Interviewer: What is the target, and where is its site?

Designer: It is a DUF4183 domain-containing protein from Paenibacillaceae. The site spans strands, loops and helical segments, mixing hydrophobic side chains with aspartates and asparagines.

Interviewer: The target sequence is: MPIVVPFEASRKFVTTAGQGTGSDASFSIAATSFIDDTGNSAIAFPNRYSYYLLDINGVLQLSSASTVSGNSITIPNGDTLDANIPILVEFIVN

The starting antibody Fv is: VH: QVQLVQSGAEVKKPGSSVKVSCKASGGNFDNIQISWVRQAPGQGLEYLGYILPLYDFNNYNEKFKGRVTITADKSTSTAYMELSSLRSEDTAVYYCAREDQNYGSEEEGPFVWGQGTMVTVSS VL: DVVMTQSPLSLPVTLGQPASISCRSSQSLVFPRGVSYLNWFQQRPGQSPRRLIYKASNRDSGVPDRFSGSGSGTDFTLKISRVEAEDVGVYYCMQDLGFPDTFGQGTKLEIK

Predicted structure:
């Protein structure tokens, strides 16, 4: 029986910290504030995925540094970032 | 020292395309944002869009979406802006500009403009 | 898009006198830590723009101290304490908080 390699796809979403709202623990960025990897404004984050990665200005963050809920990502203390700092969220979809 | 050098002036016919280059020297090309701005003769400044080479990601002003393409070649530290379906109102000086992202510094990094590229669209 | 409105659009000034340029944004330029994302650029005749002020009030490197920026939120001012002949040109405000970046119409400073 041959081994079947699982299909995994990457979905990338990019924005800047200045698109976020709130402060401290409630600082969050709506999915609609991101541009997806087709070059269009995102409508929503993927409904199903294996995991996601958060990259802030080229530095990969621990999974405990954020939560994804509904159509946003919450990044506690993200309001301390310069507004023009780029933020990448990458979802691995099976 | 940070510098941006652009390609030379171009004369184009309506309906054609133009591709302007912007070669960056100094700094780390992967850690910068390169933006494109134009200025019609006697007019103000208009933002076209930008590229983030670090993420291989670009974003365009909606006014130009579908006609503008911004790319970068990391191996030559060069960004490109291509504008298609040219019209006479696209006659302008096209600038590239860069700002290095400021990692842990209290001061902003340098903000540098290219010398500009005149693009003239006429029949 | 964030609309940036400058006034005046034409500013004749006598050498050695002060000058003041106003810029107003259609939306607040404040990110949650109170920093306003407003820049001032100078474009001398025949030259590329040069940044003078970033984040509303910080002078860029090499900019003479006769240039100062002030304001927060939606209302901003560029001041030149004593105008010199080399200050002739067009001055632009620009916001870089909301995409796309947007510029004011420009203020042409002339020596009268």
């Amino acid at each position: 029986m041959p081994i079947v390699v699982p299909f995994e796809a990457s979905r990338k979403f990019v924005t800047t910290a200045g698109q976020g709202t709130g402060s401290d623990a409630s600082f969050s960025i709506a999915a609609t504030s991101f541009i997806d990897d087709t070059g269009n404004s995102a409508i929503a984050f993927p409904n199903r995925y294996s995991y996601y990665l958060l990259d802030i200005n080229g530095v990969l963050q621990l999974s405990s540094a954020s939560t994804v809920s509904g159509n946003s990502i919450t990044i506690p203390n993200g309001d301390t970032l310069d507004a023009n700092i780029p933020i990448l969220v990458e979802f691995i979809v099976n | 020292q940070v510098q941006l050098v652009q390609s030379g002036a171009e004369v184009k016919k309506p309906g054609s395309s133009v591709k302007v280059s912007c070669k960056a020297s100094g700094g780390n090309f992967d850690n910068i944002q390169i933006s494109w701005v134009r200025q019609a003769p006697g007019q103000g400044l208009e933002y076209l869009g930008y590229i983030l080479p670090l993420y291989d990601f670009n974003n365009y002003n909606e006014k130009f979406k579908g006609r503008v393409t911004i790319t970068a070649d990391k191996s030559t530290s060069t960004a490109y802006m291509e504008l298609s379906s040219l019209r006479s109102e696209d006659t302008a000086v096209y600038y590239c500009a860069r700002e290095d992202q400021n990692y842990g510094s209290e001061e902003e990094g340098p903000f540098v403009w290219g010398q500009g590229t005149m693009v003239t669209v006429s029949s | 898009d964030v609309v940036m409105t400058q006034s005046p659009l034409s500013l004749p000034v006598t050498l050695g006198q002060p000058a003041s340029i106003s810029c107003r944004s259609s939306q607040s330029l404040v990110f949650p830590r109170g920093v306003s994302y407003l820049n001032w650029f100078q474009q001398r005749p025949g030259q590329s723009p040069r940044r003078l002020i970033y984040k509303a009030s910080n002078r860029d490197s090499g900019v003479p101290d006769r240039f100062s920026g002030s304001g927060s939120g939606t209302d901003f001012t560029l001041k030149i304490s004593r105008v010199e002949a080399e200050d002739v040109g067009v001055y632009y405000c620009m916001q870089d908080l909301g995409f796309p970046d947007t510029f004011g119409q420009g203020t042409k400073l002339e020596i009268k």

How should I read the comparisons?

Designer: Structures and outcomes alike are computed predictions about the interface, not measurements. H: and L: mark the binder's heavy and light chains, each numbered sequentially, and target residues have no prefix. Each trial is compared with the parent, the best design so far.

Interviewer: What does S to P at position H:105 do?

Designer: It is favored by the calculation and carried forward. In heavy CDR3, serine has no stable target contact, while proline grazes T80, L81 and D82. Proline may help by restricting the loop's shape.

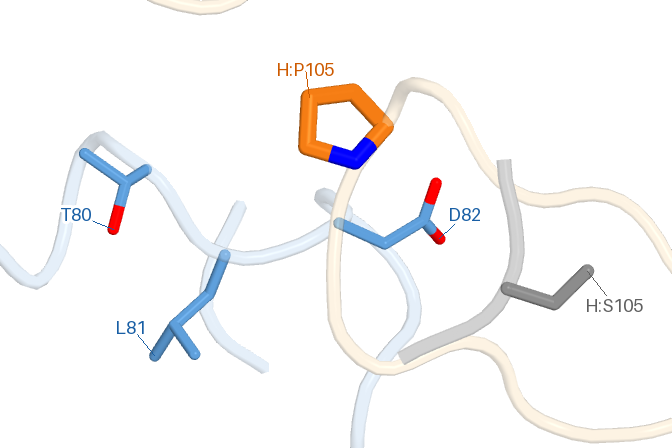
S to P at H:105 near T80, L81 and D82, with the old side chain gray and overlaid on the new pose, the new one orange and target residues blue. Here and below, any dashes link polar atoms that lie close in one sampled model; the text follows the consensus of the predictions, so the two can differ.

Interviewer: And Y to L at position H:55, with Q to E at H:101?

Designer: The pair is strongly disfavored, and no reliable binding pose emerges. In the parent, H:Y55 in CDR2 hydrogen-bonds to D55 and the backbone of N57 and G58, and rests against P86 and L88. H:Q101 also meets P86. Either losing tyrosine's network or adding charge could be responsible.

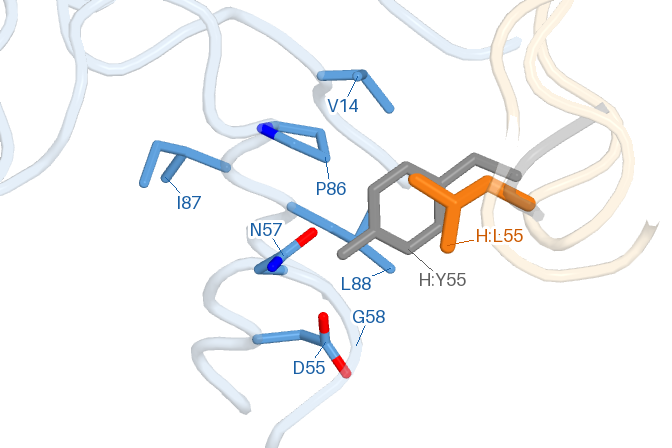
Y to L at H:55, with D55, N57, G58, P86 and L88.

Interviewer: What about F to V at position L:31?

Designer: The calculation strongly disfavors it. This light CDR1 ring nestles against A17, G18, F27, D79 and A83. Valine is probably too small to span them, though its placement is uncertain.

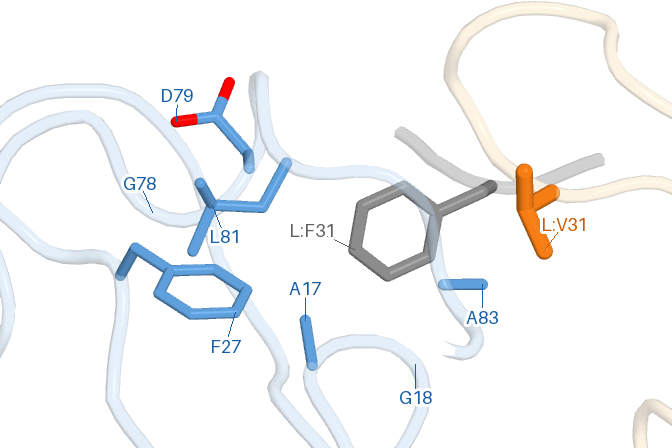
F to V at L:31, with A17, G18, F27 and A83.

Interviewer: Y to M at position L:37, plus D to Y at L:96?

Designer: These are heavily disfavored, leaving no dependable pose. L:Y37 hydrogen-bonds to D82 and the A83 backbone, and L:D96 to N84. Methionine lacks the hydroxyl, and the new tyrosine may crowd N84, but their effects cannot be separated.

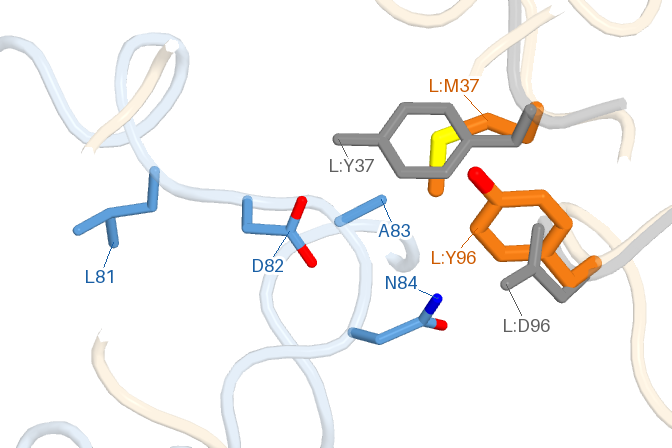
Y to M at L:37 and D to Y at L:96, overlaid on the parent's pose near D82, A83 and N84.

Interviewer: How does Y to M at position H:55 fare?

Designer: It is disfavored by the calculation. Methionine keeps only the P86 contact, suggesting that hydrophobicity alone cannot replace tyrosine's ring and hydrogen bonds.

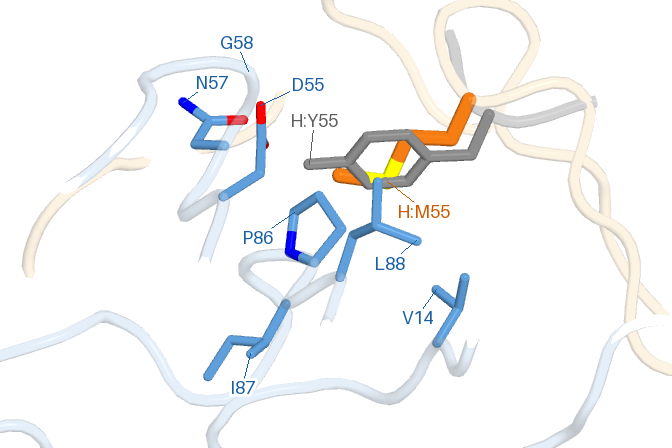
Y to M at H:55, with D55, P86 and L88.

Interviewer: And Y to F at position H:55, with P to N at H:105?

Designer: Together they are strongly disfavored. Phenylalanine lies against G58, P86 and L88 but loses the hydrogen bonds. Asparagine meets L81 and bonds to the D82 backbone. Losing the hydroxyl, proline's rigidity or both may outweigh that gain.

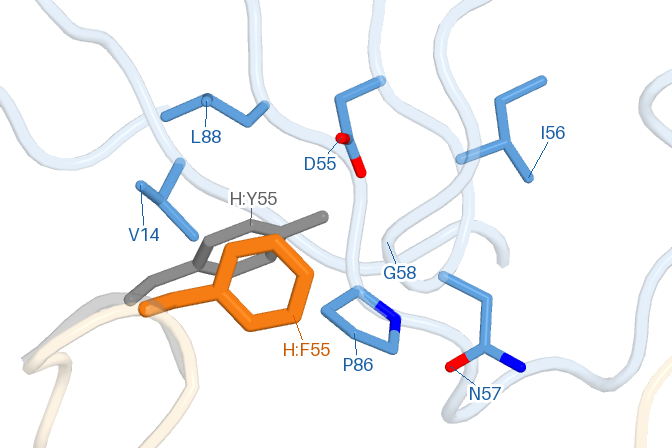
Y to F at H:55, with D55, G58, P86 and L88.

Interviewer: Y to I at position H:55, with D to N at L:96?

Designer: The calculation disfavors this by a wide margin. Isoleucine merely brushes V14, while L:N96 keeps just the backbone hydrogen bond to N84. The larger contact loss is at H:55, making it the likelier cause.

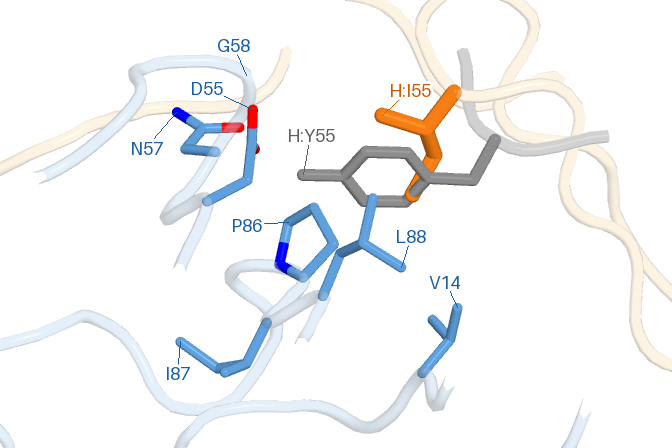
Y to I at H:55, with V14, D55 and P86.

Interviewer: What happens with F to N at position L:31?

Designer: It is strongly disfavored, and the binder cannot be placed with confidence. With both valine and polar asparagine faring poorly, the patch around F27 appears to need a large nonpolar surface.

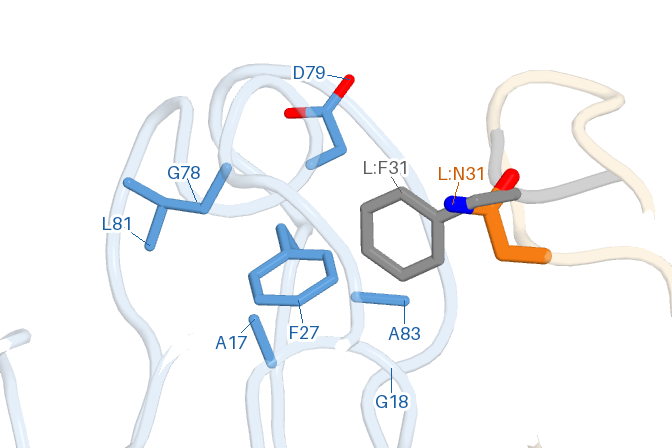
F to N at L:31, with A17, F27 and A83.

Interviewer: F to Y at position H:57, plus R to H at L:33?

Designer: This trial is sharply disfavored, and its pose is uncertain. In the parent, H:F57 sits against V14 and I35, and L:R33 forms salt bridges with D24 and D79. Shorter, mostly neutral histidine probably gives those up, though tyrosine's added hydroxyl could also interfere.

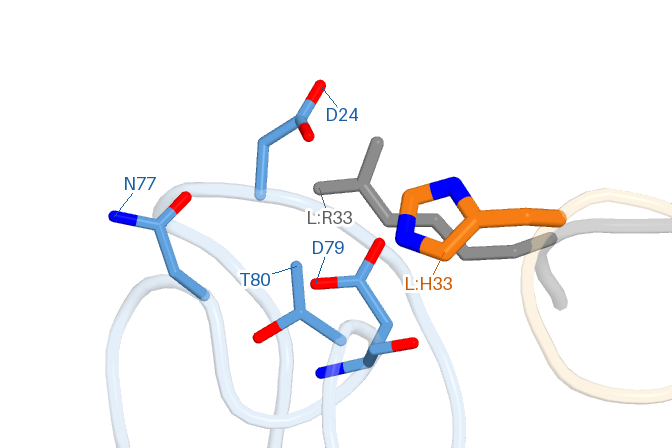
R to H at L:33, overlaid on the parent's pose near D24, D79 and T80.

Interviewer: What about G to Y at position H:104?

Designer: The calculation favors it, giving a new parent. Both residues only skim T80, L81 and D82, so their own contacts don't explain it. Neighboring H:P105 now presses against D82, perhaps reflecting a better-seated loop.

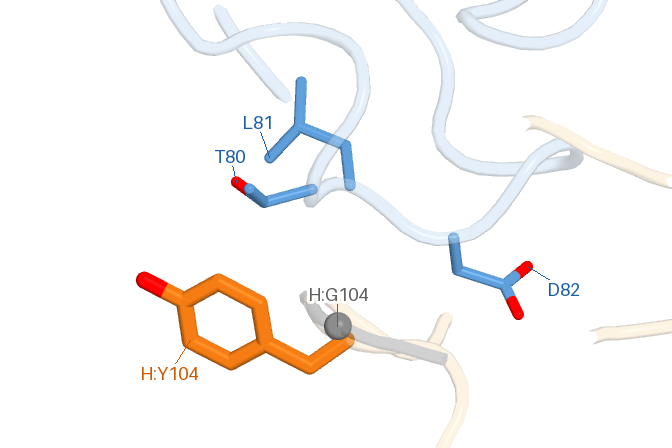
G to Y at H:104, with T80, L81 and D82.

Interviewer: L to F at position H:52, L to R at H:54, and N to T at H:102?

Designer: The combination is favored, and all three stay. H:F52 adds T16 to the existing P86 contact, and H:R54 reaches G58 as well as N57. H:T102 loosens the contact with D82, while H:Q101 loses N57 and H:P105 loses L81. Broader CDR2 coverage may compensate, but no single edit can take the credit.

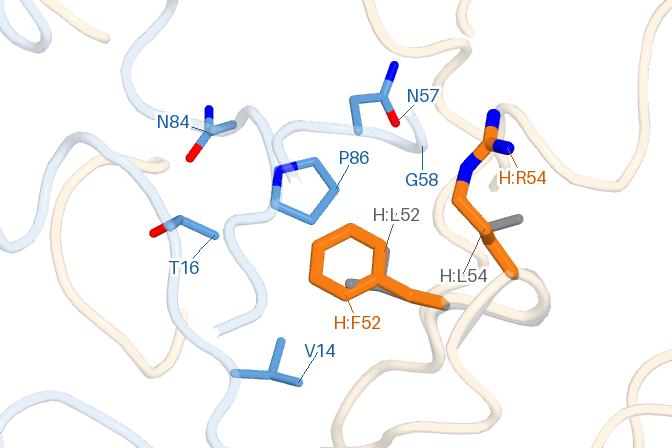
L to F at H:52 and L to R at H:54, with T16, N57, G58 and P86.

Interviewer: And Q to L at position H:101, with P to S at L:32?

Designer: Favored by the calculation, this pair joins the parent. Leucine keeps the P86 contact with a nonpolar side chain, and serine stays against D79 while adding a hydrogen bond to its backbone. Either could help, although L:D96 loses its backbone bond to N84 and H:E99 now sits near the similarly charged D82.

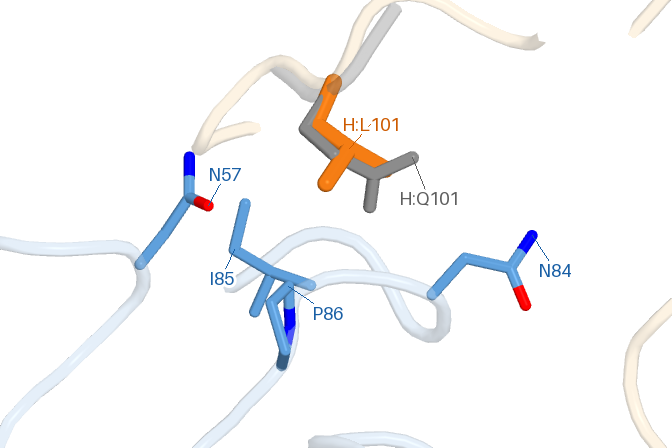
Q to L at H:101, with N57, I85 and P86.

Interviewer: What does N to T at position H:58 do?

Designer: It is neither favored nor disfavored, so the parent stands. Both residues just graze I35. L:D96 regains its backbone bond while H:N59 loses contact with I35, possibly an even trade.

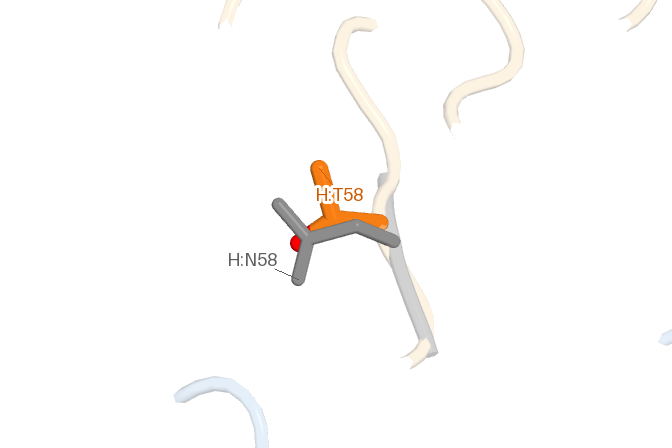
N to T at H:58, with no target residue near enough to draw.

Interviewer: R to H at position H:54, with Y to D at H:104?

Designer: The calculation strongly disfavors them. Histidine retains only a faint touch on G58, and H:N31 loses its hydrogen bond to N57. Aspartate brings negative charge beside D82, so repulsion may contribute.

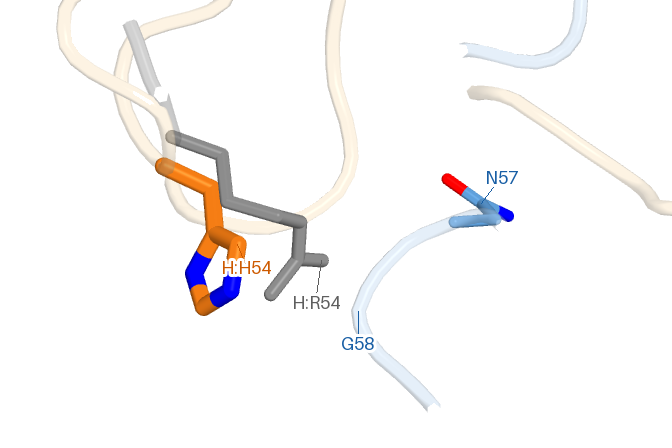
R to H at H:54, with N57 and G58.

Interviewer: And R to S at position H:54 alone?

Designer: That is disfavored. Serine makes no lasting target contact, and the links from H:N31 to N57 and H:N59 to I35 disappear. Arginine's reach to N57 and G58 seems to support nearby contacts too.

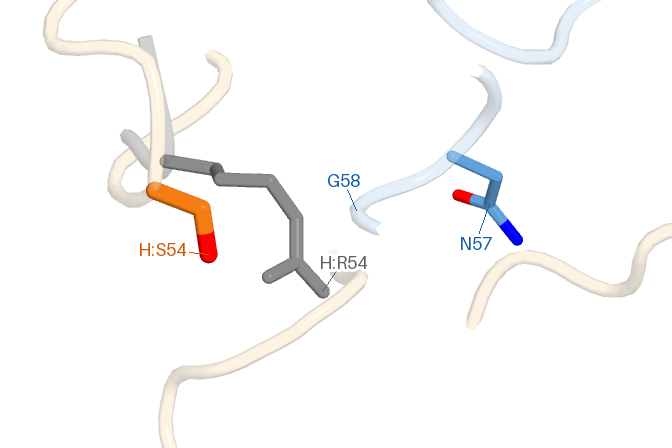
R to S at H:54, with N57 and G58.

Interviewer: How about D to N at position L:96 alone?

Designer: The calculation has no real preference, and aspartate stays. A backbone hydrogen bond to N84 replaces the side-chain one, and H:Y103 gains contact with I85. This points to isoleucine as the problem in the earlier pairing, though the parent differs.

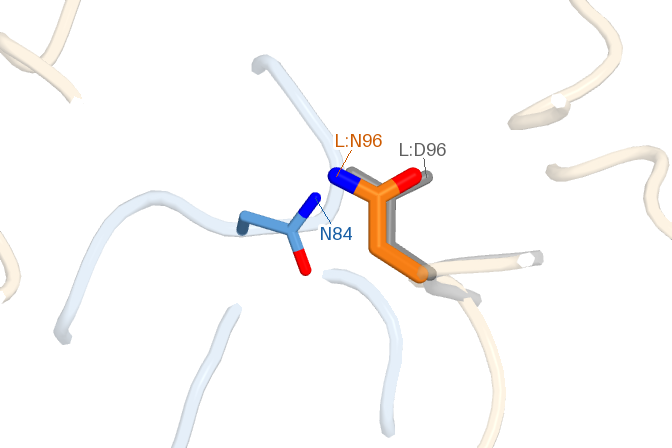
D to N at L:96, with N84.

Interviewer: F to M at position H:57, with N to A at H:58?

Designer: The pair is favored by the calculation and kept. Phenylalanine contacts K12, V14 and I35, whereas methionine lies along K12, F13, V14, D36 and D37. Alanine, like asparagine, only brushes I35, and H:Y103 picks up I85. A flexible chain may follow this surface better, but methionine's effect is not isolated.

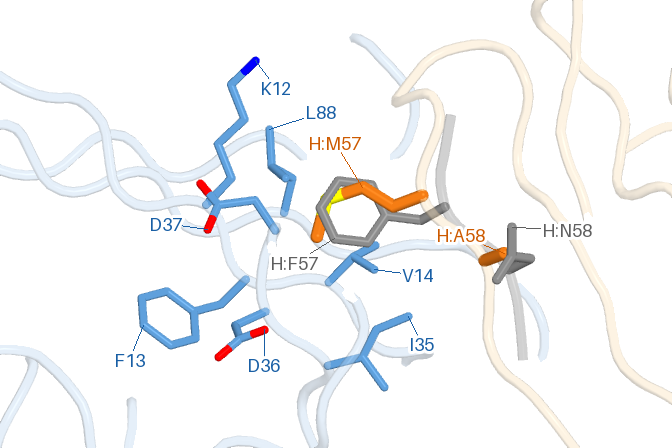
F to M at H:57 and N to A at H:58, with K12, F13, V14, I35, D36 and D37.

Interviewer: Which design ranks highest overall?

Designer: That one, which the calculation strongly favors over the start and models with a confident interface. Its sequence is: VH: QVQLVQSGAEVKKPGSSVKVSCKASGGNFDNIQISWVRQAPGQGLEYLGYIFPRYDMANYNEKFKGRVTITADKSTSTAYMELSSLRSEDTAVYYCAREDLTYYPEEEGPFVWGQGTMVTVSS VL: DVVMTQSPLSLPVTLGQPASISCRSSQSLVFSRGVSYLNWFQQRPGQSPRRLIYKASNRDSGVPDRFSGSGSGTDFTLKISRVEAEDVGVYYCMQDLGFPDTFGQGTKLEIK

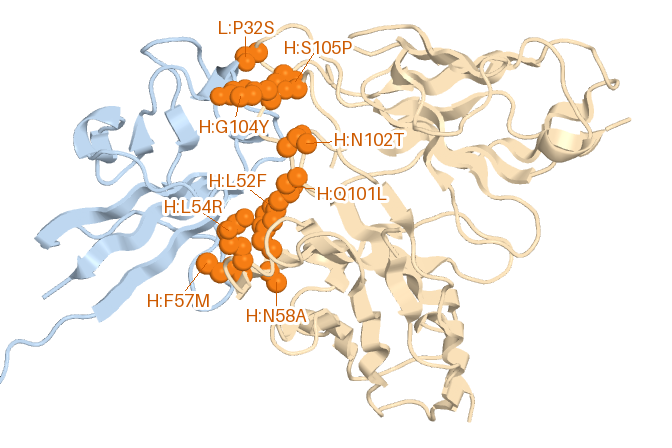
The final complex, with the target pale blue, the binder pale orange and side chains that differ from the start as orange spheres.

Interviewer: So what does this target want from a binder?

Designer: The predictions favor two aromatic anchors: tyrosine at H:55, bonding to D55 and nearby backbone while covering P86 and L88, and phenylalanine at L:31, against the F27 patch. They also favor arginine's reach at H:54, and H:Y104 and H:P105 beside L81 and D82.

Evidence from combined edits supports nonpolar side chains at H:52 and H:101 around P86, methionine at H:57, serine at L:32, and keeping L:R33 and L:Y37 facing the acidic stretch from D79 to D82. L:96 accepts aspartate or asparagine opposite N84.

For predicted binding, avoid replacing either anchor with a nonaromatic residue or shortening H:54. Less certainly, avoid adding negative charge at H:101 or H:104, near an already acidic site.